Computational notebook: a minibinder against a bacterial ribosomal subunit interface protein

The target was the ribosomal subunit interface protein from the Bacteroidota/Chlorobiota group, possibly a single domain of it.

Target sequence: MIELKLKNLKEVEDSYRNEVEQICEEKSAYFHELFKKYNKDLVLEIIFDHSSSTYKVSASINLKSKKIIVAEEGKDILTIVTKLLNEFKKTVKRRYELERKDYEYKRKR

Starting binder sequence: MSPSRIIEVPAFFLDDEEEEEFQRLLQQAAGLDSDEGAIRFLQRYLRETDSPQGREIAIEAIESIRERMAAQ

This is the structural model for those sequences.
């Protein structure tokens, strides 16, 4: 099971907050399916920060073998959240596939 | 737009306070403007920390950044 946690969502301007939340929920659906049979409860954590005129956003997950963090920054919150989650998806999928292959080899040997 | 920074470290057994502390550390490093800046930040933390686990995490994070730099 995987849980989505959004921290400091109030850092996102009110007018974009619902749309940002929807994007995060939409993208998290991929991870629910990917980790459906994963033998650990996972938390996908997304943290928002806004300083001066720049947003900084990070996404993280603690797999059994690795902790993975990806971060983006920029002025357009919708753009950086979309880019962040696309990069995070690629990174997490690759690492999970490597973890699965390593586990399978150990069991067979 | 700045390029994404990715940090991957081995999973460590940590209590809840340690987990939150090191999550913030890694997120700070991932959010810096450059890979070199992130490494310098982590090296400073490495010199100043009293935590054996924090030291090990910082070392692994530096290695993760350097590996990705080398692969580019």

All structures and binding effects in this document were inferred by computation; none was observed in an experiment.

The first mutant was S4A, in the loop that leads into the binder's first strand. Predicted affinity was essentially unchanged, so the starting design remained the running best. In that design the S4 side chain hydrogen-bonded to the target's E72. Alanine cannot do this, but A4 still lay against E72 and its backbone formed a hydrogen bond there. That remaining contact may be why losing the hydroxyl cost so little in the calculation.

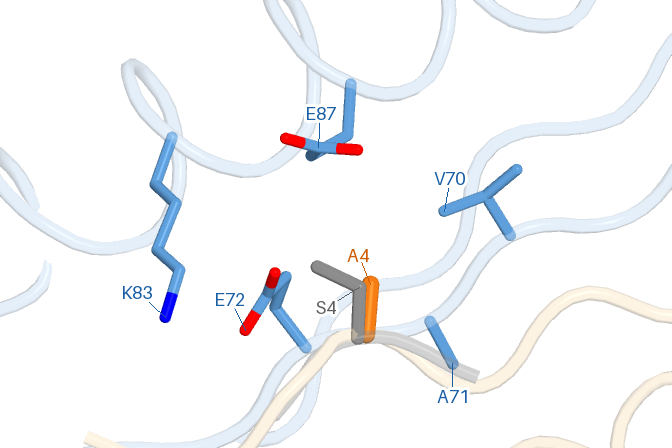
Close-up of S4A, with the old side chain in gray, the new one in orange and target residues V70, A71, E72, K83 and E87 in blue. The close-ups each come from a single predicted structure, whose polar contacts are dashed; a bond that most other predictions lack is treated as absent in the text.

The next mutant put an acid at the same loop position, S4D. This change was strongly disfavored by the calculation, and the running best kept its serine. S4 had been hydrogen-bonded to the target's E72, whereas the D4 mutant gave no reliably placed complex, so its contacts cannot be read. A likely reason is charge: aspartate is negative, and so are E72 and nearby E87 on the target. Alanine, which is neutral, had been tolerated here.

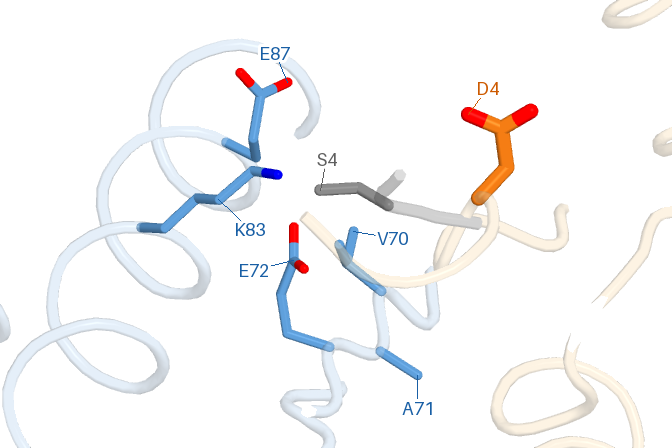
Close-up of S4D, with the variant laid onto the earlier design's pose and target residues V70, A71, E72, K83 and E87 drawn.

Q27H came next, on the binder's first helix, where the side chain faces the target's strands. Predicted binding was stronger, and H27 was carried forward into a new running best. Q27 had packed against the target's I47, S58 and I69 and hydrogen-bonded to S58. H27 kept the contacts with I47 and S58, including the hydrogen bond, and added one to D49, while its own contact with I69 was lost. Elsewhere, the binder's S4 now touched E87 and its I7 touched I69. The gain plausibly came from an aromatic ring that can pack and hydrogen-bond at once, which suits a patch mixing a greasy isoleucine with polar residues.

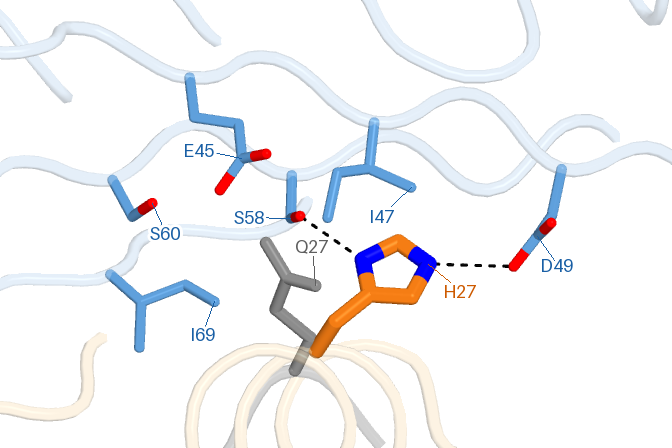
Close-up of Q27H, with target residues E45, I47, D49, S58, S60 and I69 drawn.

The change E8Y fell in the middle of the binder's first strand. It was predicted to destabilize the complex, and the running best kept E8. That glutamate had lain against the target's I68 and formed salt bridges with R94 and R95. Y8 had plenty of contact, touching I68, T91 and R95, but it carried no negative charge to pair with the two arginines. Losing that pairing is the simplest explanation. The mutant also lost A11's backbone hydrogen bond and packing at the target's S65, as well as L26's contact with K67, and these losses may have contributed.

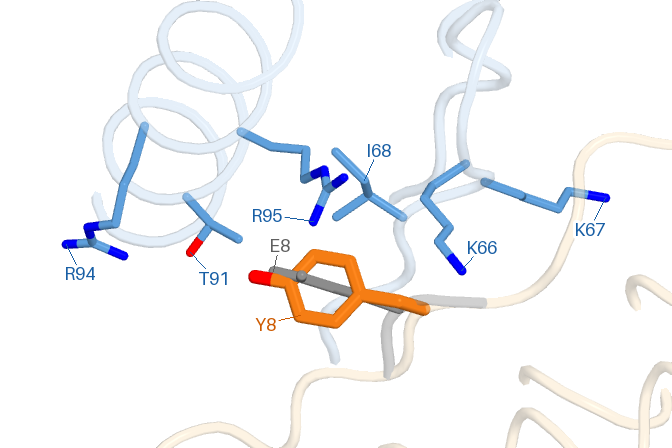
Close-up of E8Y, with target residues K66, K67, I68, T91, R94 and R95 drawn.

L26R replaced a greasy residue on the first helix with a long, charged one. Computed binding went down by a large margin, and L26 was retained. The leucine had packed on the target's I69 and on the K67 side chain. With R26 the model no longer settled on a dependable complex, so there are no new contacts to compare. The inference is that a positive charge is a poor partner for I69, and a worse one beside K67, which is positive too.

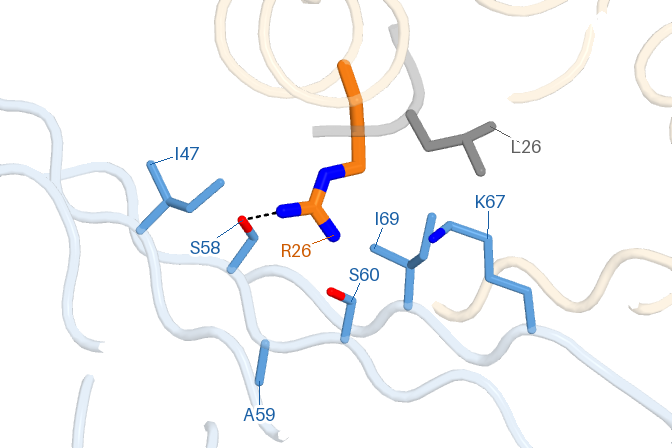
Close-up of L26R, with target residues I47, S58, A59, S60, K67 and I69 drawn.

At the far end of the same helix, the mutant G31R exchanged the smallest residue for one of the longest. The change was predicted to stabilize the complex by a large margin, and R31 joined H27 in the running best. G31 had made only slight contact with the target's K56, A71 and E73. R31 lay along I47, K56, V57 and S58 and hydrogen-bonded to S58. Around it, the binder's H27 gained a hydrogen bond to S60 and packing on A59, and Q23 exchanged its hydrogen bond to K67 for one to N62. S4 lost its contact with E87. The probable reason is reach: a long side chain covered target surface that glycine, having no side chain, had left open.

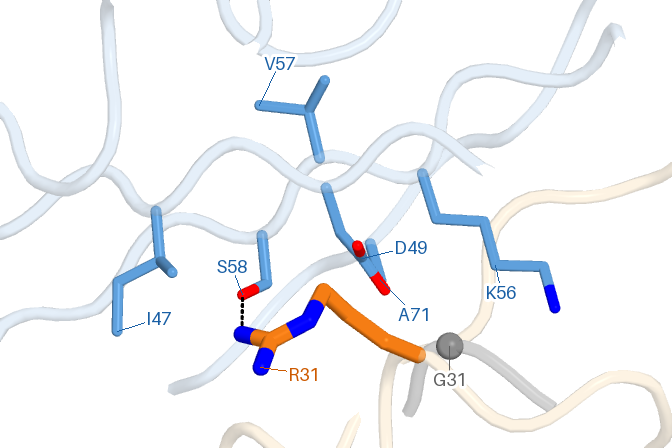
Close-up of G31R, with target residues I47, D49, K56, V57, S58 and A71 drawn.

R5I was made on the first strand. Predicted affinity was lower, and the running best kept its arginine. Both residues formed the same backbone-to-backbone hydrogen bond with the target's A71, so the strand pairing survived at this point. Nearby, S2 gained a hydrogen bond to E73 while M1 lost its packing on K83. These small shifts do not clearly account for the drop. All that can be said is that a greasy, branched side chain did not replace arginine well in the model.

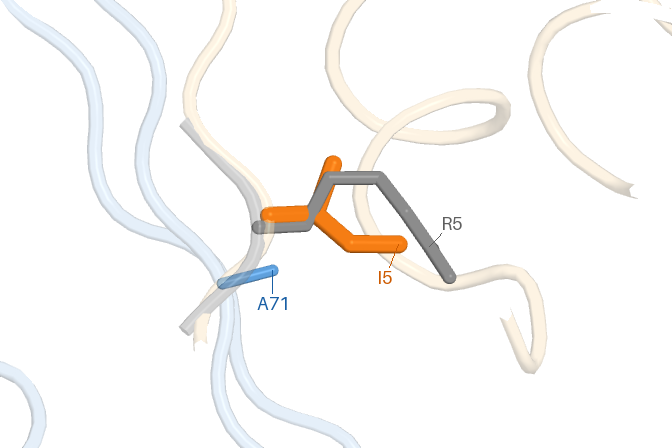
Close-up of R5I, with target residue A71 drawn.

Two positions along the strand, I7L swapped one greasy side chain for another of the same size but different shape. It too was disfavored by the calculation, and I7 stayed. The backbone hydrogen bonds with the target's I69 were kept, and L7 even packed on I69. However, the neighbors loosened: E8 no longer lay against I68, nor V9 against K67. The loss may therefore reflect a small disturbance of the strand around position 7, since the contacts of the residue itself give no reason for it.

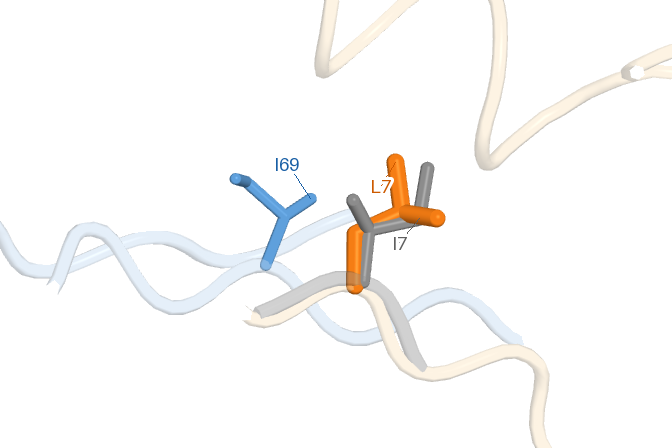
Close-up of I7L, with target residue I69 drawn.

The mutant L26Q returned to the first helix with an uncharged polar residue. Predicted binding was much weaker, and the running best still had L26. Q26 continued to touch the target's I69 but lost the packing on K67 that leucine had provided. Also gone were V9's packing on K67 and Q23's hydrogen bond to N62. As with arginine at this position, the likely problem is polarity: leucine is greasy and suits I69, while glutamine gives up some of that match and gained no hydrogen bond in return.

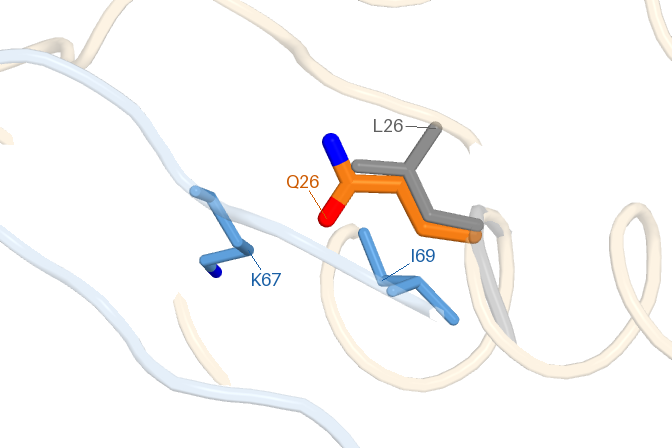
Close-up of L26Q, with target residues K67 and I69 drawn.

A11M enlarged a small residue in the loop after the first strand. The calculation put it level with the running best, which was left unaltered. A11 had packed on the target's S65 and shared a backbone-to-backbone hydrogen bond with it. M11 kept both and spread over K64, K66 and K67 as well. That wider contact brought no predicted benefit, perhaps because a greasy side chain gains little from surroundings made up mostly of charged lysines.

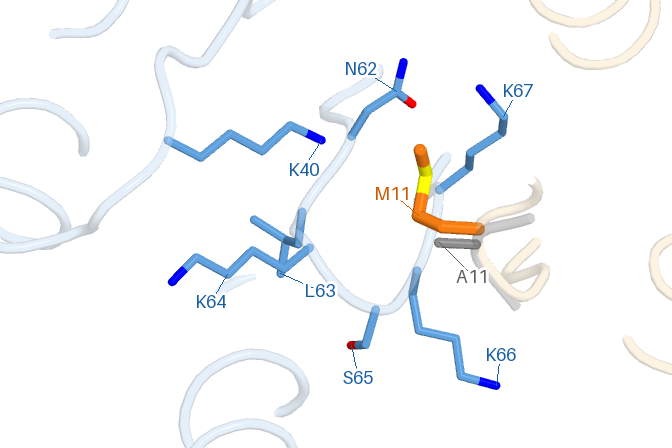
Close-up of A11M, with target residues K40, N62, L63, K64, S65, K66 and K67 drawn.

S4A was then tried again, this time with H27 and R31 already in place. Predicted affinity once more hardly moved, and serine stayed in the running best. S4's hydrogen bond to the target's E72 gave way to simple packing of A4 on the same residue. The backbone hydrogen bond seen in the first S4A mutant was absent here, yet the outcome was the same. The serine hydroxyl therefore seems to contribute little to predicted binding in either background.

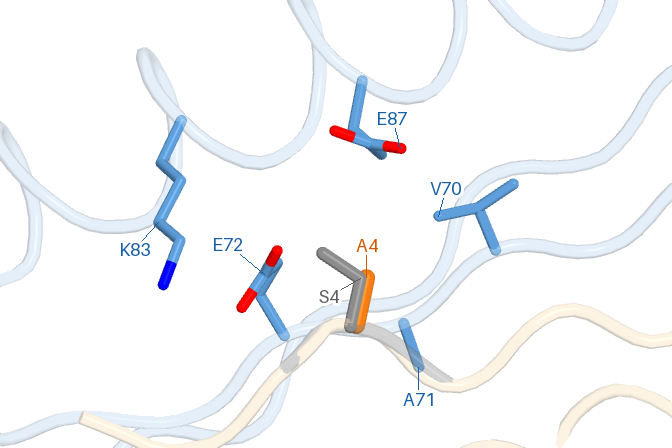
Close-up of S4A in the later design, with target residues V70, A71, E72, K83 and E87 drawn.

M69Q changed a residue on the binder's third helix. Computed binding neither rose nor fell appreciably, and M69 was kept. Neither the methionine nor the glutamine had any lasting contact with the target. A neutral result is what one would expect at a position away from the interface, where swapping a greasy side chain for a polar one leaves the contact surface alone.

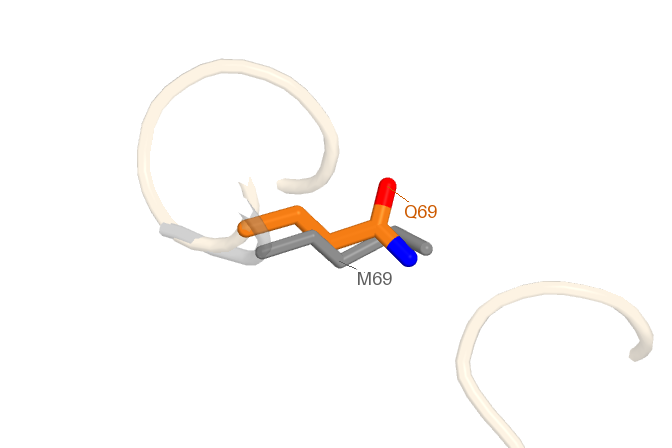
Close-up of M69Q, where no target residue is close enough to be drawn.

E8H tested the middle of the first strand with a second aromatic residue, smaller than tyrosine and able to hydrogen-bond. Predicted binding was weaker, and E8 was retained. The glutamate had packed on the target's I68 and R95 and formed salt bridges with R94 and R95. H8 held on to R95 through packing and a hydrogen bond, but lost I68 and both salt bridges. Like E8Y, this mutant lacked a negative charge facing the arginine pair, which fits both results.

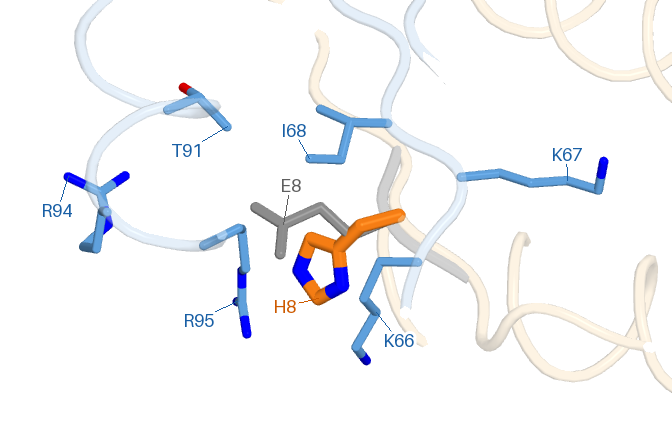
Close-up of E8H, with target residues K66, K67, I68, T91, R94 and R95 drawn.

E19Q, on the first helix, removed a charge while keeping nearly the same shape. It came out about equal to the running best in predicted affinity, and E19 stayed. The glutamate had formed a salt bridge with the target's K67; Q19 reached the same lysine with a hydrogen bond. That surviving polar contact probably made up for the lost charge.

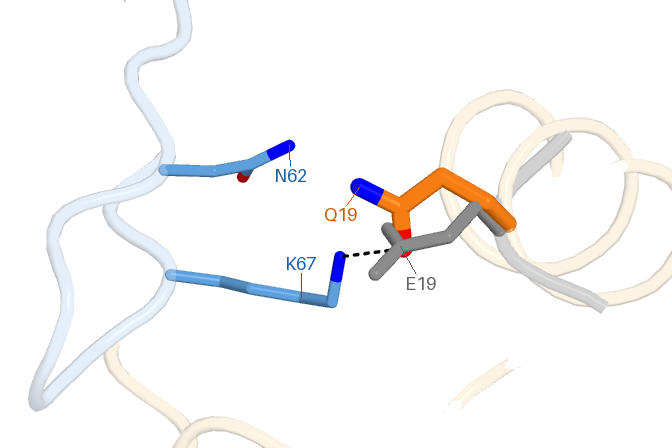
Close-up of E19Q, with target residues N62 and K67 drawn.

With H27E, an acid took the place of the histidine gained earlier on the first helix. The complex was predicted to be strongly destabilized, and H27 was kept. E27 still hydrogen-bonded to the target's S58 and S60 and packed on I47 and I69, though contact with A59 was lost, as was Q23's hydrogen bond to N62. The new feature was E27's closeness to E45, also negative. Repulsion between the two is the likeliest cause, as the uncharged glutamine and histidine had both been accepted here.

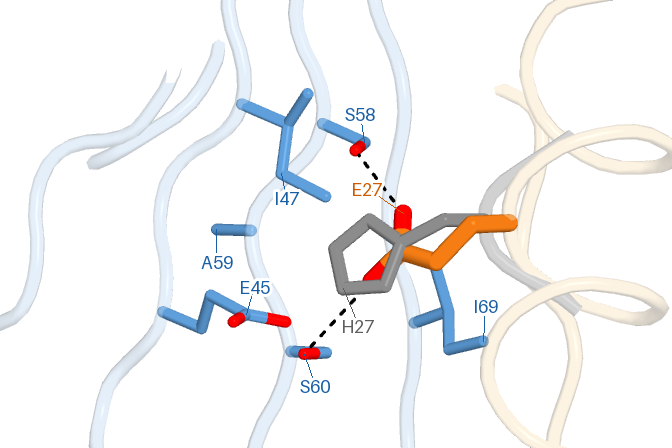
Close-up of H27E, with target residues E45, I47, S58, A59, S60 and I69 drawn.

E19A cut the same helix position back to a methyl group. The change lowered computed binding, and the running best again kept E19. The salt bridge with the target's K67 disappeared, and A19 had no steady contact with the target at all. Set beside E19Q, this suggests that what matters is a side chain able to reach K67 with a polar group, more than the full charge.

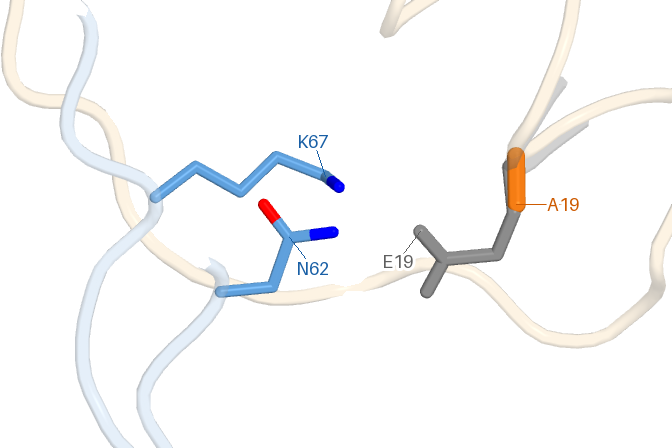
Close-up of E19A, with target residues N62 and K67 drawn.

The overall best design was therefore the starting sequence with two changes, Q27H/G31R, and its predicted binding was far stronger than that of the start.

Final binder sequence: MSPSRIIEVPAFFLDDEEEEEFQRLLHQAARLDSDEGAIRFLQRYLRETDSPQGREIAIEAIESIRERMAAQ

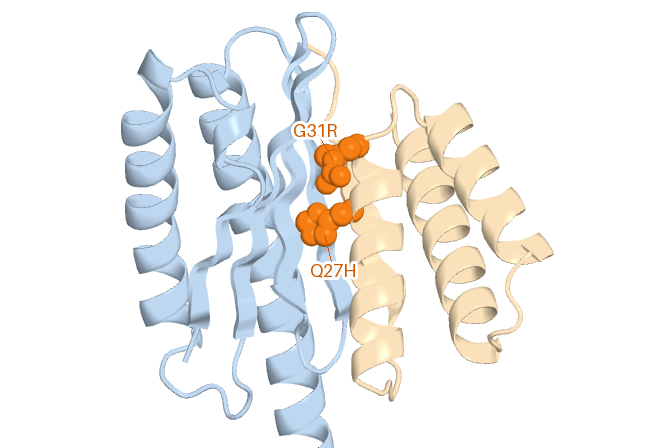
The whole final complex, with the target in pale blue, the binder in pale orange and the side chains that differ from the start as orange spheres.

Taken together, the predictions favor a binder that pairs its first strand with the target's K67 to A71 stretch and lays its first helix across the neighboring strands. On that strand, position 8 calls for a negative side chain facing R94 and R95; neither aromatic replacement sufficed. Positions 5 and 7 did best with the original arginine and isoleucine, though the contacts do not fully say why. On the helix, position 26 should be greasy to suit I69, and both polar substitutes did badly. Position 27 favors a neutral side chain that can pack and hydrogen-bond, with histidine ahead of glutamine, and an acid near E45 is best avoided. Position 31 rewards a long side chain that reaches I47 through S58; only arginine was tried, so its charge may or may not matter. Position 19 needs a polar group that reaches K67. In the loops, position 4 tolerates serine or alanine but not an acid near E72 and E87, and extra bulk at position 11 brings no expected gain.